# Shaping a nanobody against glutamate racemase

The target is glutamate racemase from Bacillota, an enzyme that supplies D-glutamate for the bacterial cell wall.

Target sequence: MIGIIAGTPVDTAFGVDLVKRVTDNYISAAISQNPEEQTVFQVLPEVDKKAHLTAVLKDFKAKGVTQVLVYCNSLSSSVDFDELSDALSLEILTPLHFYRDLAMSYQTMGLLAANAQGSAGIERVITWKNPHSRVHAVSSLDWVEAIENKAPAEQIVASMGLKDTIQLFEALGVEAVVFGCTHFPYFLEAYQKETSLPCLSADDYFLDSLKTKI

Its site consists of a strand with neighbouring loops and helices, and the binder is a 125-residue nanobody.

Starting sequence: QVQLVESGGGSVQAGGSLRLSCAASGYTVSDYNFGWFRQAPGKEREGVAALDTGGGYPYYADSVKGRFTVSLDNAKNTVYLQMNSLKPEDTALYYCAAVPPEYEGGLSPEAYDYWGQGTQVTVSA

A model of the two together, with the target as the first chain:
């Protein structure tokens, strides 16, 4: 059984949709009920965040979960999930594992993120792995809100500054555009149409990792 | 202290319809996510349909998709499974199951915490 943890019900639904491409044998948990509660969770003392996540992970293990997907970038940086993976003897897969691998493939990256907190966490992981890398980040919660309101993907790309990010990244010599939010695959195809740069999300990385273990 | 009681089972000829009911007591149906499961003799329990009562989507096993519909009545505190175009292979003991609203288990029996006793559905050729 695959366990899915995300920040809100919307994030969790995206994670479930991804996992359902591999198996119908899953359980999911949303840590918060909306983005505001997720923000409150992120600013809790680390000991309190870790205790809550440990309780969820123990319940997953008791239900027969052997693999966990953390389908939220900001949640992935809130505690050390590699430490929890070892402590609980659970395989825990996060977007940060994807970003560590990217640091080995690209020197100069463009990054789209939901907020500065998420962007900083992703950049930290990349530069820790490769100190000579360059990350040029742009973030907007408005992109997340538009996705949650189900605005058409083409409209989000056309009207919310995303085409301007392509021009910026090309001018800065970016080699690939990294989608640093689990919401953003929603508009990836529309964004990819506007540039010859590779557009990358953690989704394919997750699918490959989950298929190998099933 | 959640209790789930299934009803509406029985015998029907192939092509017929039945509606199963799952009455919840101890809590409101909006406080839980629900699944319908079935077990034929000598087979493992399998997921049939699931409903996220908090705003999610109904799920169906491929074998019942288009024939079965899961629904909820908040006023009666009851979850339903409408079963149409029944086939002999639908013969099984049918269970209702529940899990707290922060969890969603889809068609995975192991994800659910509370179980009813089951209601028998028999479909004759």
């Amino acid at each position: 059984m695959i366990g899915i943890i995300a920040g809100t019900p919307v994030d969790t639904a995206f994670g479930v949709d991804l996992v359902k491409r591999v198996t119908d044998n899953y359980i999911s948990a949303a840590i918060s009920q909306n983005p505001e509660e997720q923000t409150v969770f992120q600013v809790l003392p680390e000991v309190d965040k870790k205790a809550h996540l440990t309780a969820v992970l123990k319940d997953f293990k008791a239900k027969g979960v052997t693999q966990v997907l953390v389908y939220c970038n900001s949640l992935s940086s809130s505690v050390d999930f590699d430490e929890l993976s070892d402590a609980l003897s659970l395989e825990i897969l996060t977007p940060l594992h994807f970003y560590r691998d990217l640091a080995m493939s690209y020197q100069t990256m463009g990054l789209l993120a939901a907020n500065a907190q998420g962007s900083a966490g992703i950049e930290r992981v990349i530069t820790w792995k490769n100190p000579h890398s360059r990350v040029h980040a742009v973030s907007s919660l408005d992109w997340v809100e538009a996705i949650e309101n189900k605005a058409p993907a083409e409209q989000i790309v056309a009207s919310m500054g995303l085409k301007d990010t392509i021009q910026l990244f090309e001018a800065l010599g970016v080699e690939a555009v990294v989608f640093g939010c689990t919401h953003f695959p929603y508009f990836l195809e529309a964004y990819q149409k506007e540039t010859s740069l590779p557009c990358l999300s953690a989704d394919d990385y997750f699918l490959d990792s989950l298929k190998t273990k099933i | 202290q959640v209790q789930l009681v299934e009803s509406g089972g029985g015998s029907v000829q192939a092509g017929g319809s039945l509606r199963l009911s799952c009455a919840a007591s101890g809590y409101t149906v909006s406080d839980y996510n629900f699944g319908w499961f079935r077990q034929a003799p000598g087979k493992e329990r399998e997921g049939v349909a699931a409903l996220d009562t908090g705003g999610g989507y109904p799920y169906y096993a491929d074998s019942v998709k288009g024939r079965f519909t899961v629904s909820l009545d908040n006023a009666k505190n009851t979850v339903y499974l409408q079963m149409n175009s029944l086939k002999p292979e639908d013969t099984a003991l049918y269970y209702c199951a529940a899990v707290p609203p922060e969890y969603e288990g889809g068609l995975s029996p192991e994800a659910y915490d509370y179980w009813g006793q089951g209601t028998q559905v028999t479909v004759s050729a």

All structures and binding changes here are computed from modelled interfaces, not measured. Numbering is sequential along each chain rather than by an antibody scheme.

At the start, the nanobody's CDR3 loop lies along the target strand Y26 to A30 and reaches the helix carrying D59, F60 and K63. Each round makes substitutions in the binder and is compared with the parent sequence, the best design so far.

## Round 1: P101V

P101 in CDR3 has no lasting contact with the target. What does valine do here?

Prediction: The effect is positive, and P101V is kept. V101 makes no lasting contact either, but binder E104 gains packing and a hydrogen bond with target Y26, plus a backbone hydrogen bond to target S28. Removing the rigid proline may let the loop settle against the strand.

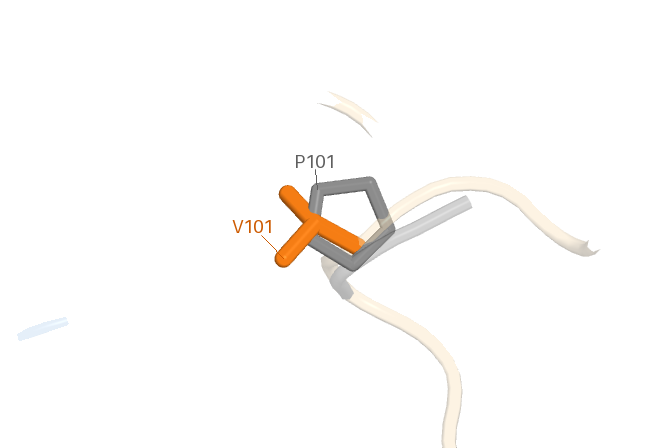
P101V, with the old side chain gray and the new one orange; target residues, blue in close-ups, are too distant to appear. In every panel, a dashed line is a polar contact in that particular model; the discussion ignores those that don't recur across predictions.

## Round 2: E102W, E104K and S108E

In CDR3, E102 pairs backbones with target A30, E104 contacts target Y26 and S28, and S108 hydrogen-bonds to the target backbone at D24 and Y26. What follows from replacing all three?

Prediction: The effect is strongly negative. W102 keeps the backbone bond and rests against target A29, H52, A55, V56 and D59, but the pose shifts. K104 and E108 hold no stable contacts, and binder A111 loses target I27 and K63. The new packing apparently cannot repay these losses.

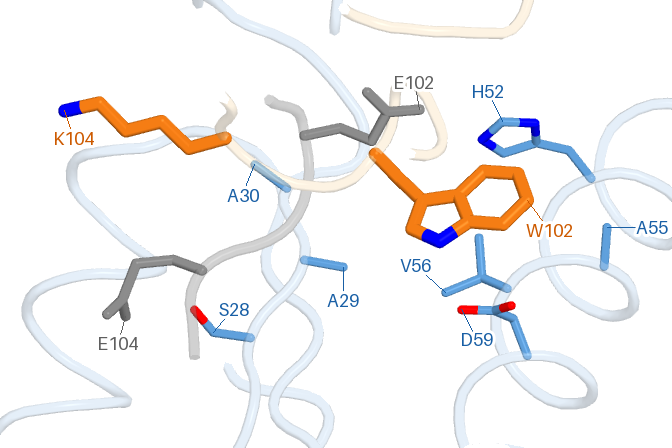
E102W and E104K, with target residues including S28, A30, H52 and V56.

## Round 3: Y103H

Y103 in CDR3 nestles against target I27, A29 and F60 and hydrogen-bonds to D59. How does histidine compare?

Prediction: A large negative effect follows, with no reliable placement of the binder. The smaller, more polar ring probably cannot both cover the hydrophobic patch and reach target D59.

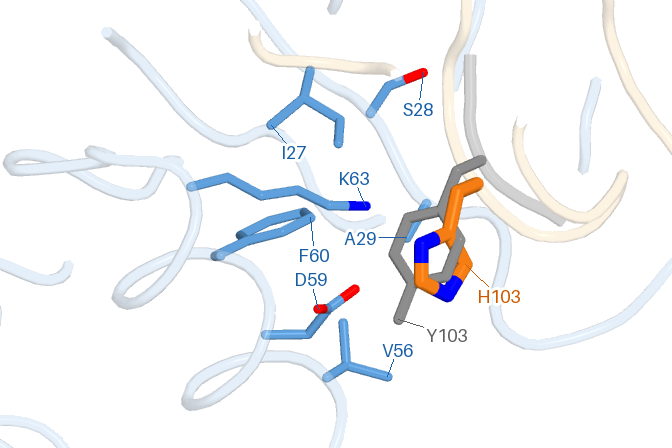
Y103H laid onto the parent's pose, with target I27, A29, D59 and F60.

## Round 4: V99W

V99 in CDR3 only grazes target K63. What happens with tryptophan?

Prediction: The effect is strongly negative, and the binding pose becomes uncertain. The bulky indole may crowd the interface or distort the loop.

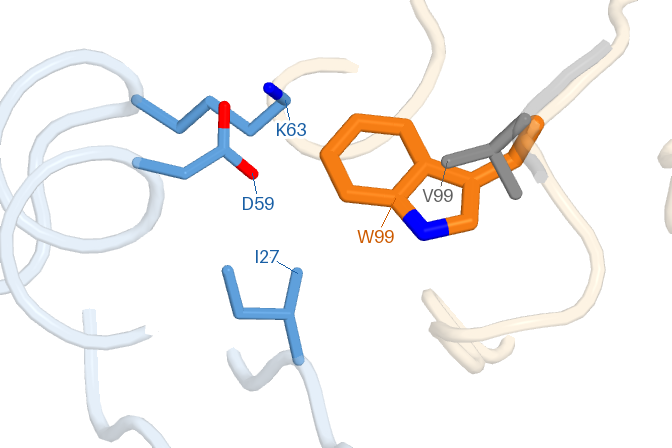
V99W beside target I27, D59 and K63.

## Round 5: E102W

E102 meets target A30 through a hydrogen bond between backbones. What does tryptophan do on its own?

Prediction: Its effect is negative. The backbone bond survives, but W102 adds no steady packing, and binder E104 loses its contacts with target Y26. The large ring may disturb the loop.

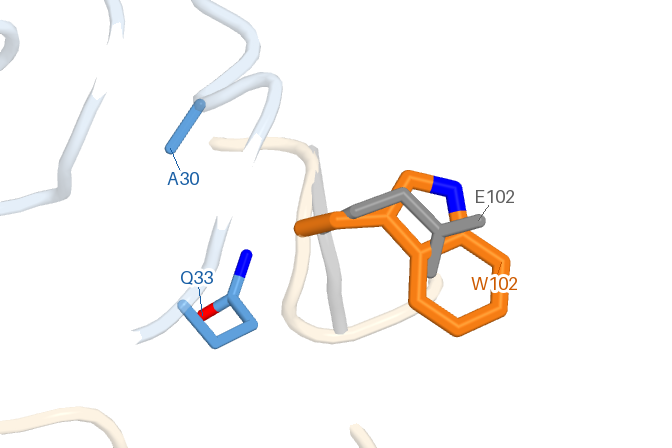
E102W with target A30 and Q33.

## Round 6: E102M

What if the same glutamate, paired with target A30, becomes methionine?

Prediction: The effect is positive, so E102M joins the parent sequence. M102 makes the same backbone bond, leaving the gain unexplained by contacts. A flexible, uncharged side chain may fit better than glutamate or tryptophan.

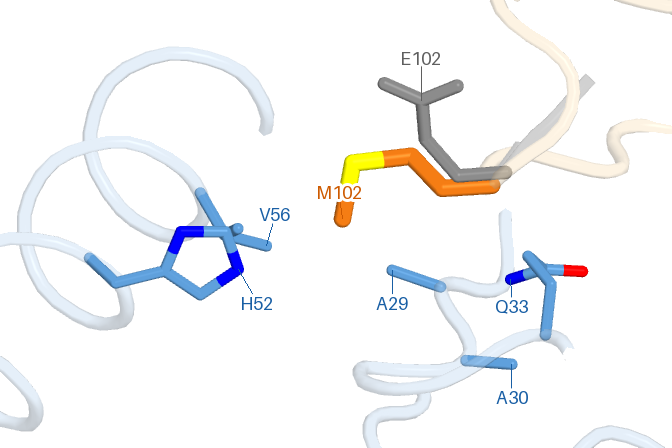
E102M near target A29, A30, Q33, H52 and V56.

## Round 7: V99I, S108T and E110D

These CDR3 residues now touch the target only lightly: V99 at K63, S108 at M1 and D24 to Y26, and E110 at M1, N25 and K63. What do the three substitutions do together?

Prediction: Their combined effect is positive, and all are carried forward. I99 packs against target I27, while T108 leans on target N25 and hydrogen-bonds to the backbone of D24 and Y26. D110 merely brushes target M1 and K63. The added packing plausibly helps, though no single substitution can be credited.

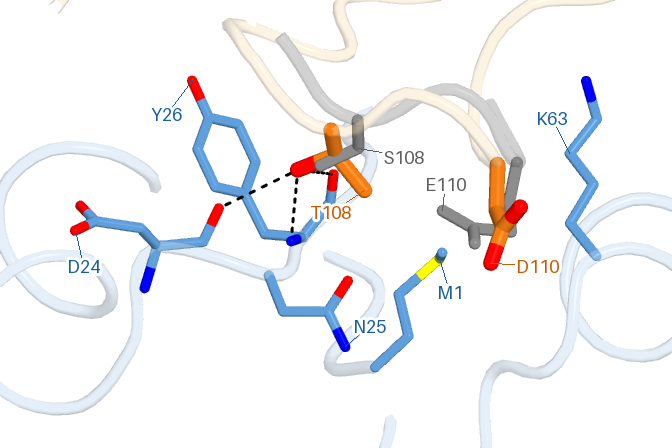
S108T and E110D with target M1, D24, N25, Y26 and K63.

## Round 8: Y59W, G105S and Y112E

Binder Y59 in CDR2 skims target K20 and Y26. In CDR3, G105 grazes target Y26 and Y112 has no stable contact. How does this combination fare?

Prediction: The effect is strongly negative, leaving no dependable pose. Losing a flexible glycine or an aromatic support could alter the shape of CDR3, but the causes cannot be separated here.

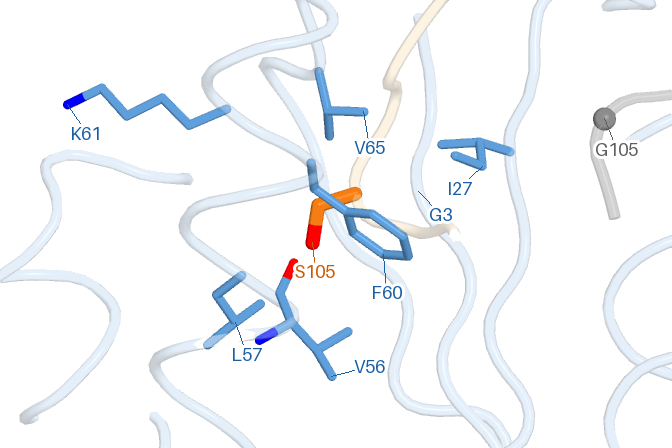
G105S laid onto the parent's pose, with target residues including I27, V56 and F60.

## Round 9: V29F

Binder V29 in CDR1 makes no persistent target contact. Does phenylalanine change anything?

Prediction: The effect is about neutral, and the parent sequence stays. F29 does not engage the target either. Binder E104 loses its contacts with target Y26, suggesting that this loss need not be costly.

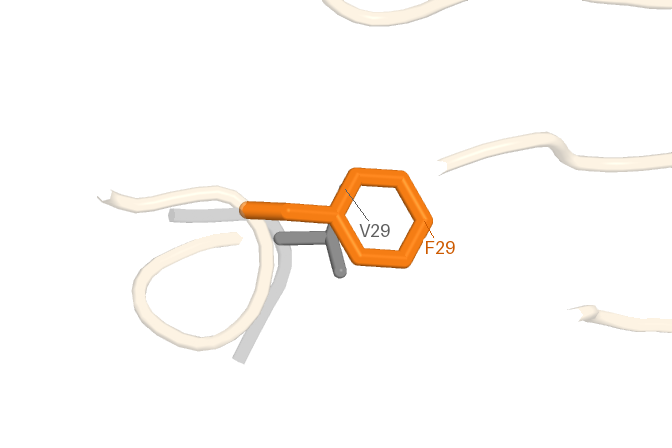
V29F, with no target residue near enough to draw.

## Round 10: Y59W

Binder Y59 lightly touches target K20 and Y26. What does tryptophan do alone?

Prediction: There is essentially no effect, and it is not kept, although W59 packs against target K20. The loss in round 8 therefore probably involves G105S, Y112E or an interaction among the substitutions.

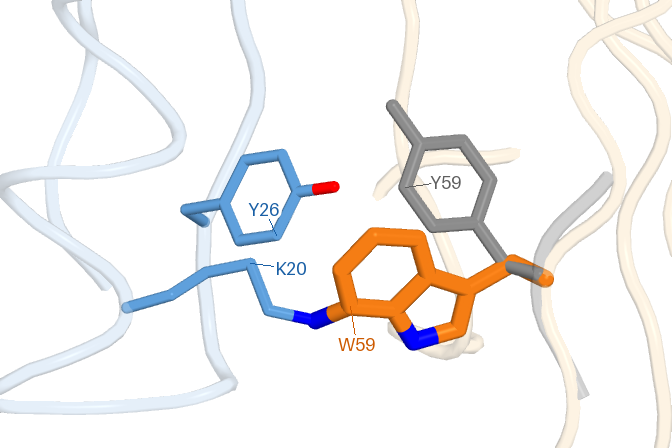
Y59W beside target K20 and Y26.

## Round 11: I99V, Y103V and T108I

I99 touches target I27, Y103 spans target I27, A29, F60 and D59, and T108 holds target D24 to Y26. What happens when all three change?

Prediction: A large negative effect appears, with no credible pose. Valine at 103 lacks the ring and hydroxyl, and isoleucine at 108 cannot form side-chain hydrogen bonds, so several losses may contribute.

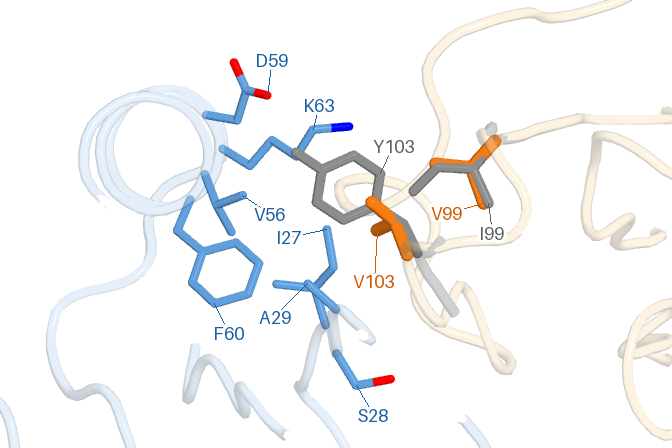
Y103V and I99V laid onto the parent's pose, with target I27, A29, D59 and F60.

## Round 12: D31K, I99V and E104L

Binder D31 in CDR1 has no lasting contact, I99 rests on target I27, and E104 engages target Y26 and S28. What does this set do?

Prediction: Its effect is strongly negative, and the binder cannot be placed reliably. The CDR3 substitutions seem likelier causes because they alter contacting residues, but this round isolates neither.

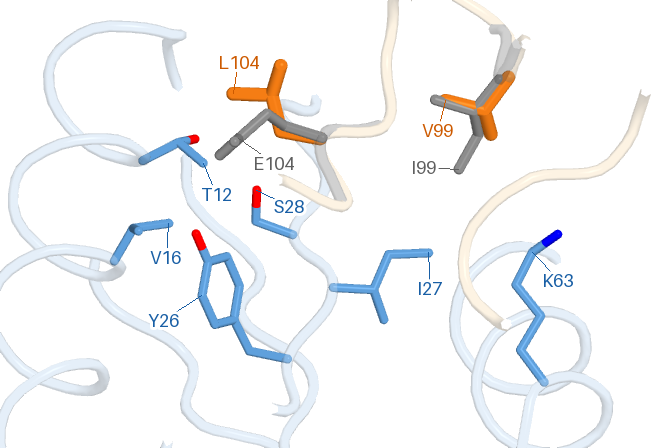
E104L and I99V with target residues including Y26, I27 and S28.

## Round 13: Y103A

Y103 bridges the target's strand (I27, A29) and helix (D59, F60). How does alanine fare?

Prediction: The effect is negative and large, with no trustworthy pose. A methyl group presumably leaves the hydrophobic patch uncovered, and it offers target D59 no hydrogen bond.

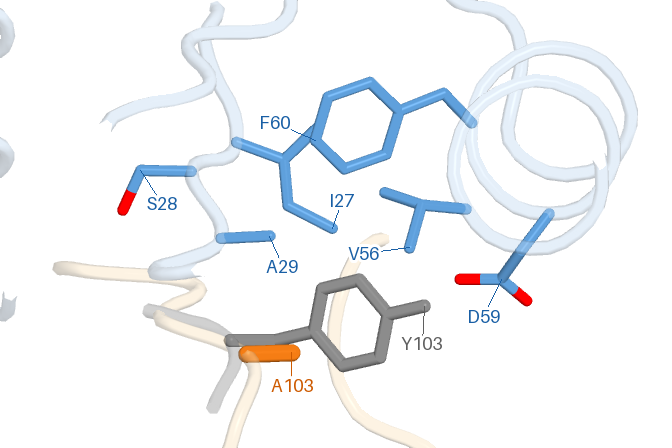
Y103A with target residues including I27, A29, D59 and F60.

## Round 14: Y103I, E104V and G106R

In CDR3, Y103 covers that patch, E104 holds target Y26 and S28, and G106 brushes target Y26. What comes of two branched side chains and an arginine?

Prediction: Together they have a strongly negative effect, and no convincing pose emerges. Losing the tyrosine could suffice, judging by rounds 3 and 13, though the others may contribute.

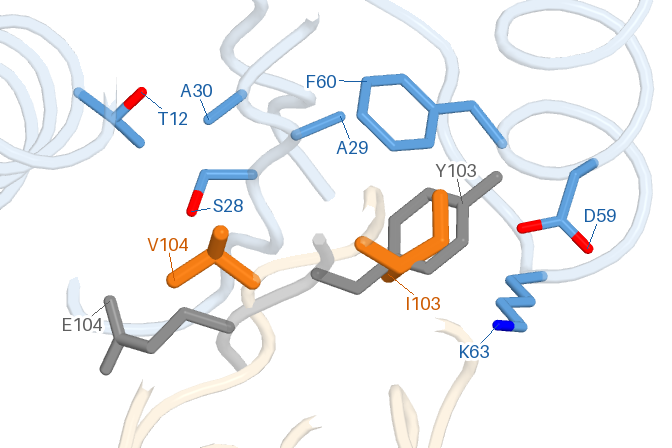
Y103I and E104V with target residues including S28, A29, D59 and F60.

## Round 15: E104L

E104 packs against and hydrogen-bonds to target Y26, and pairs backbones with target S28. What does leucine do alone?

Prediction: The effect is strongly negative. L104 keeps the backbone bond but loses target Y26. Since that contact also vanishes harmlessly in round 9, it is an incomplete explanation; glutamate's charge or polarity may matter too.

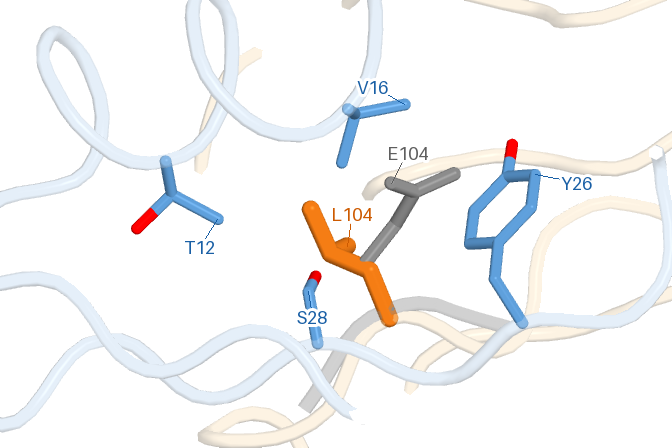
E104L with target T12, V16, Y26 and S28.

## The final design and what the target wants

The best design is the one from round 7, carrying V99I, P101V, E102M, S108T and E110D. It is predicted to bind far better than the start, through a confidently modelled interface.

Final sequence: QVQLVESGGGSVQAGGSLRLSCAASGYTVSDYNFGWFRQAPGKEREGVAALDTGGGYPYYADSVKGRFTVSLDNAKNTVYLQMNSLKPEDTALYYCAAIPVMYEGGLTPDAYDYWGQGTQVTVSA

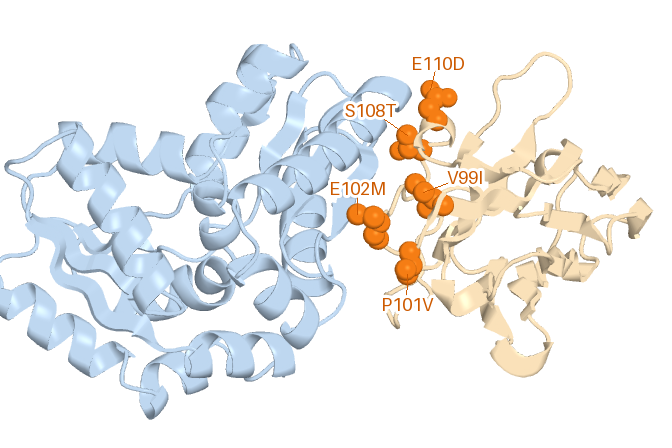
The final complex, with the target pale blue, the binder pale orange and side chains that differ from the start as orange spheres.

The predictions favor a CDR3 whose positions 102 and 104 pair backbones with the target strand. They prefer tyrosine at 103, covering target I27, A29 and F60 while bonding to D59, and glutamate at 104 beside target Y26. Binder A111 adds packing on target I27 and a backbone bond to K63, which also forms a salt bridge with binder D113.

Around this core, they favor valine over proline at 101 and flexible methionine at 102. A moderately sized hydrophobic I99, a small hydroxyl-bearing T108 and D110 are supported only as a group. The single substitutions tried in CDR1 and CDR2 bring no predicted gain. The predictions argue against tryptophan at 99 or 102, smaller residues at 103, and exchanging the glutamate at 104 for a hydrophobic residue such as leucine.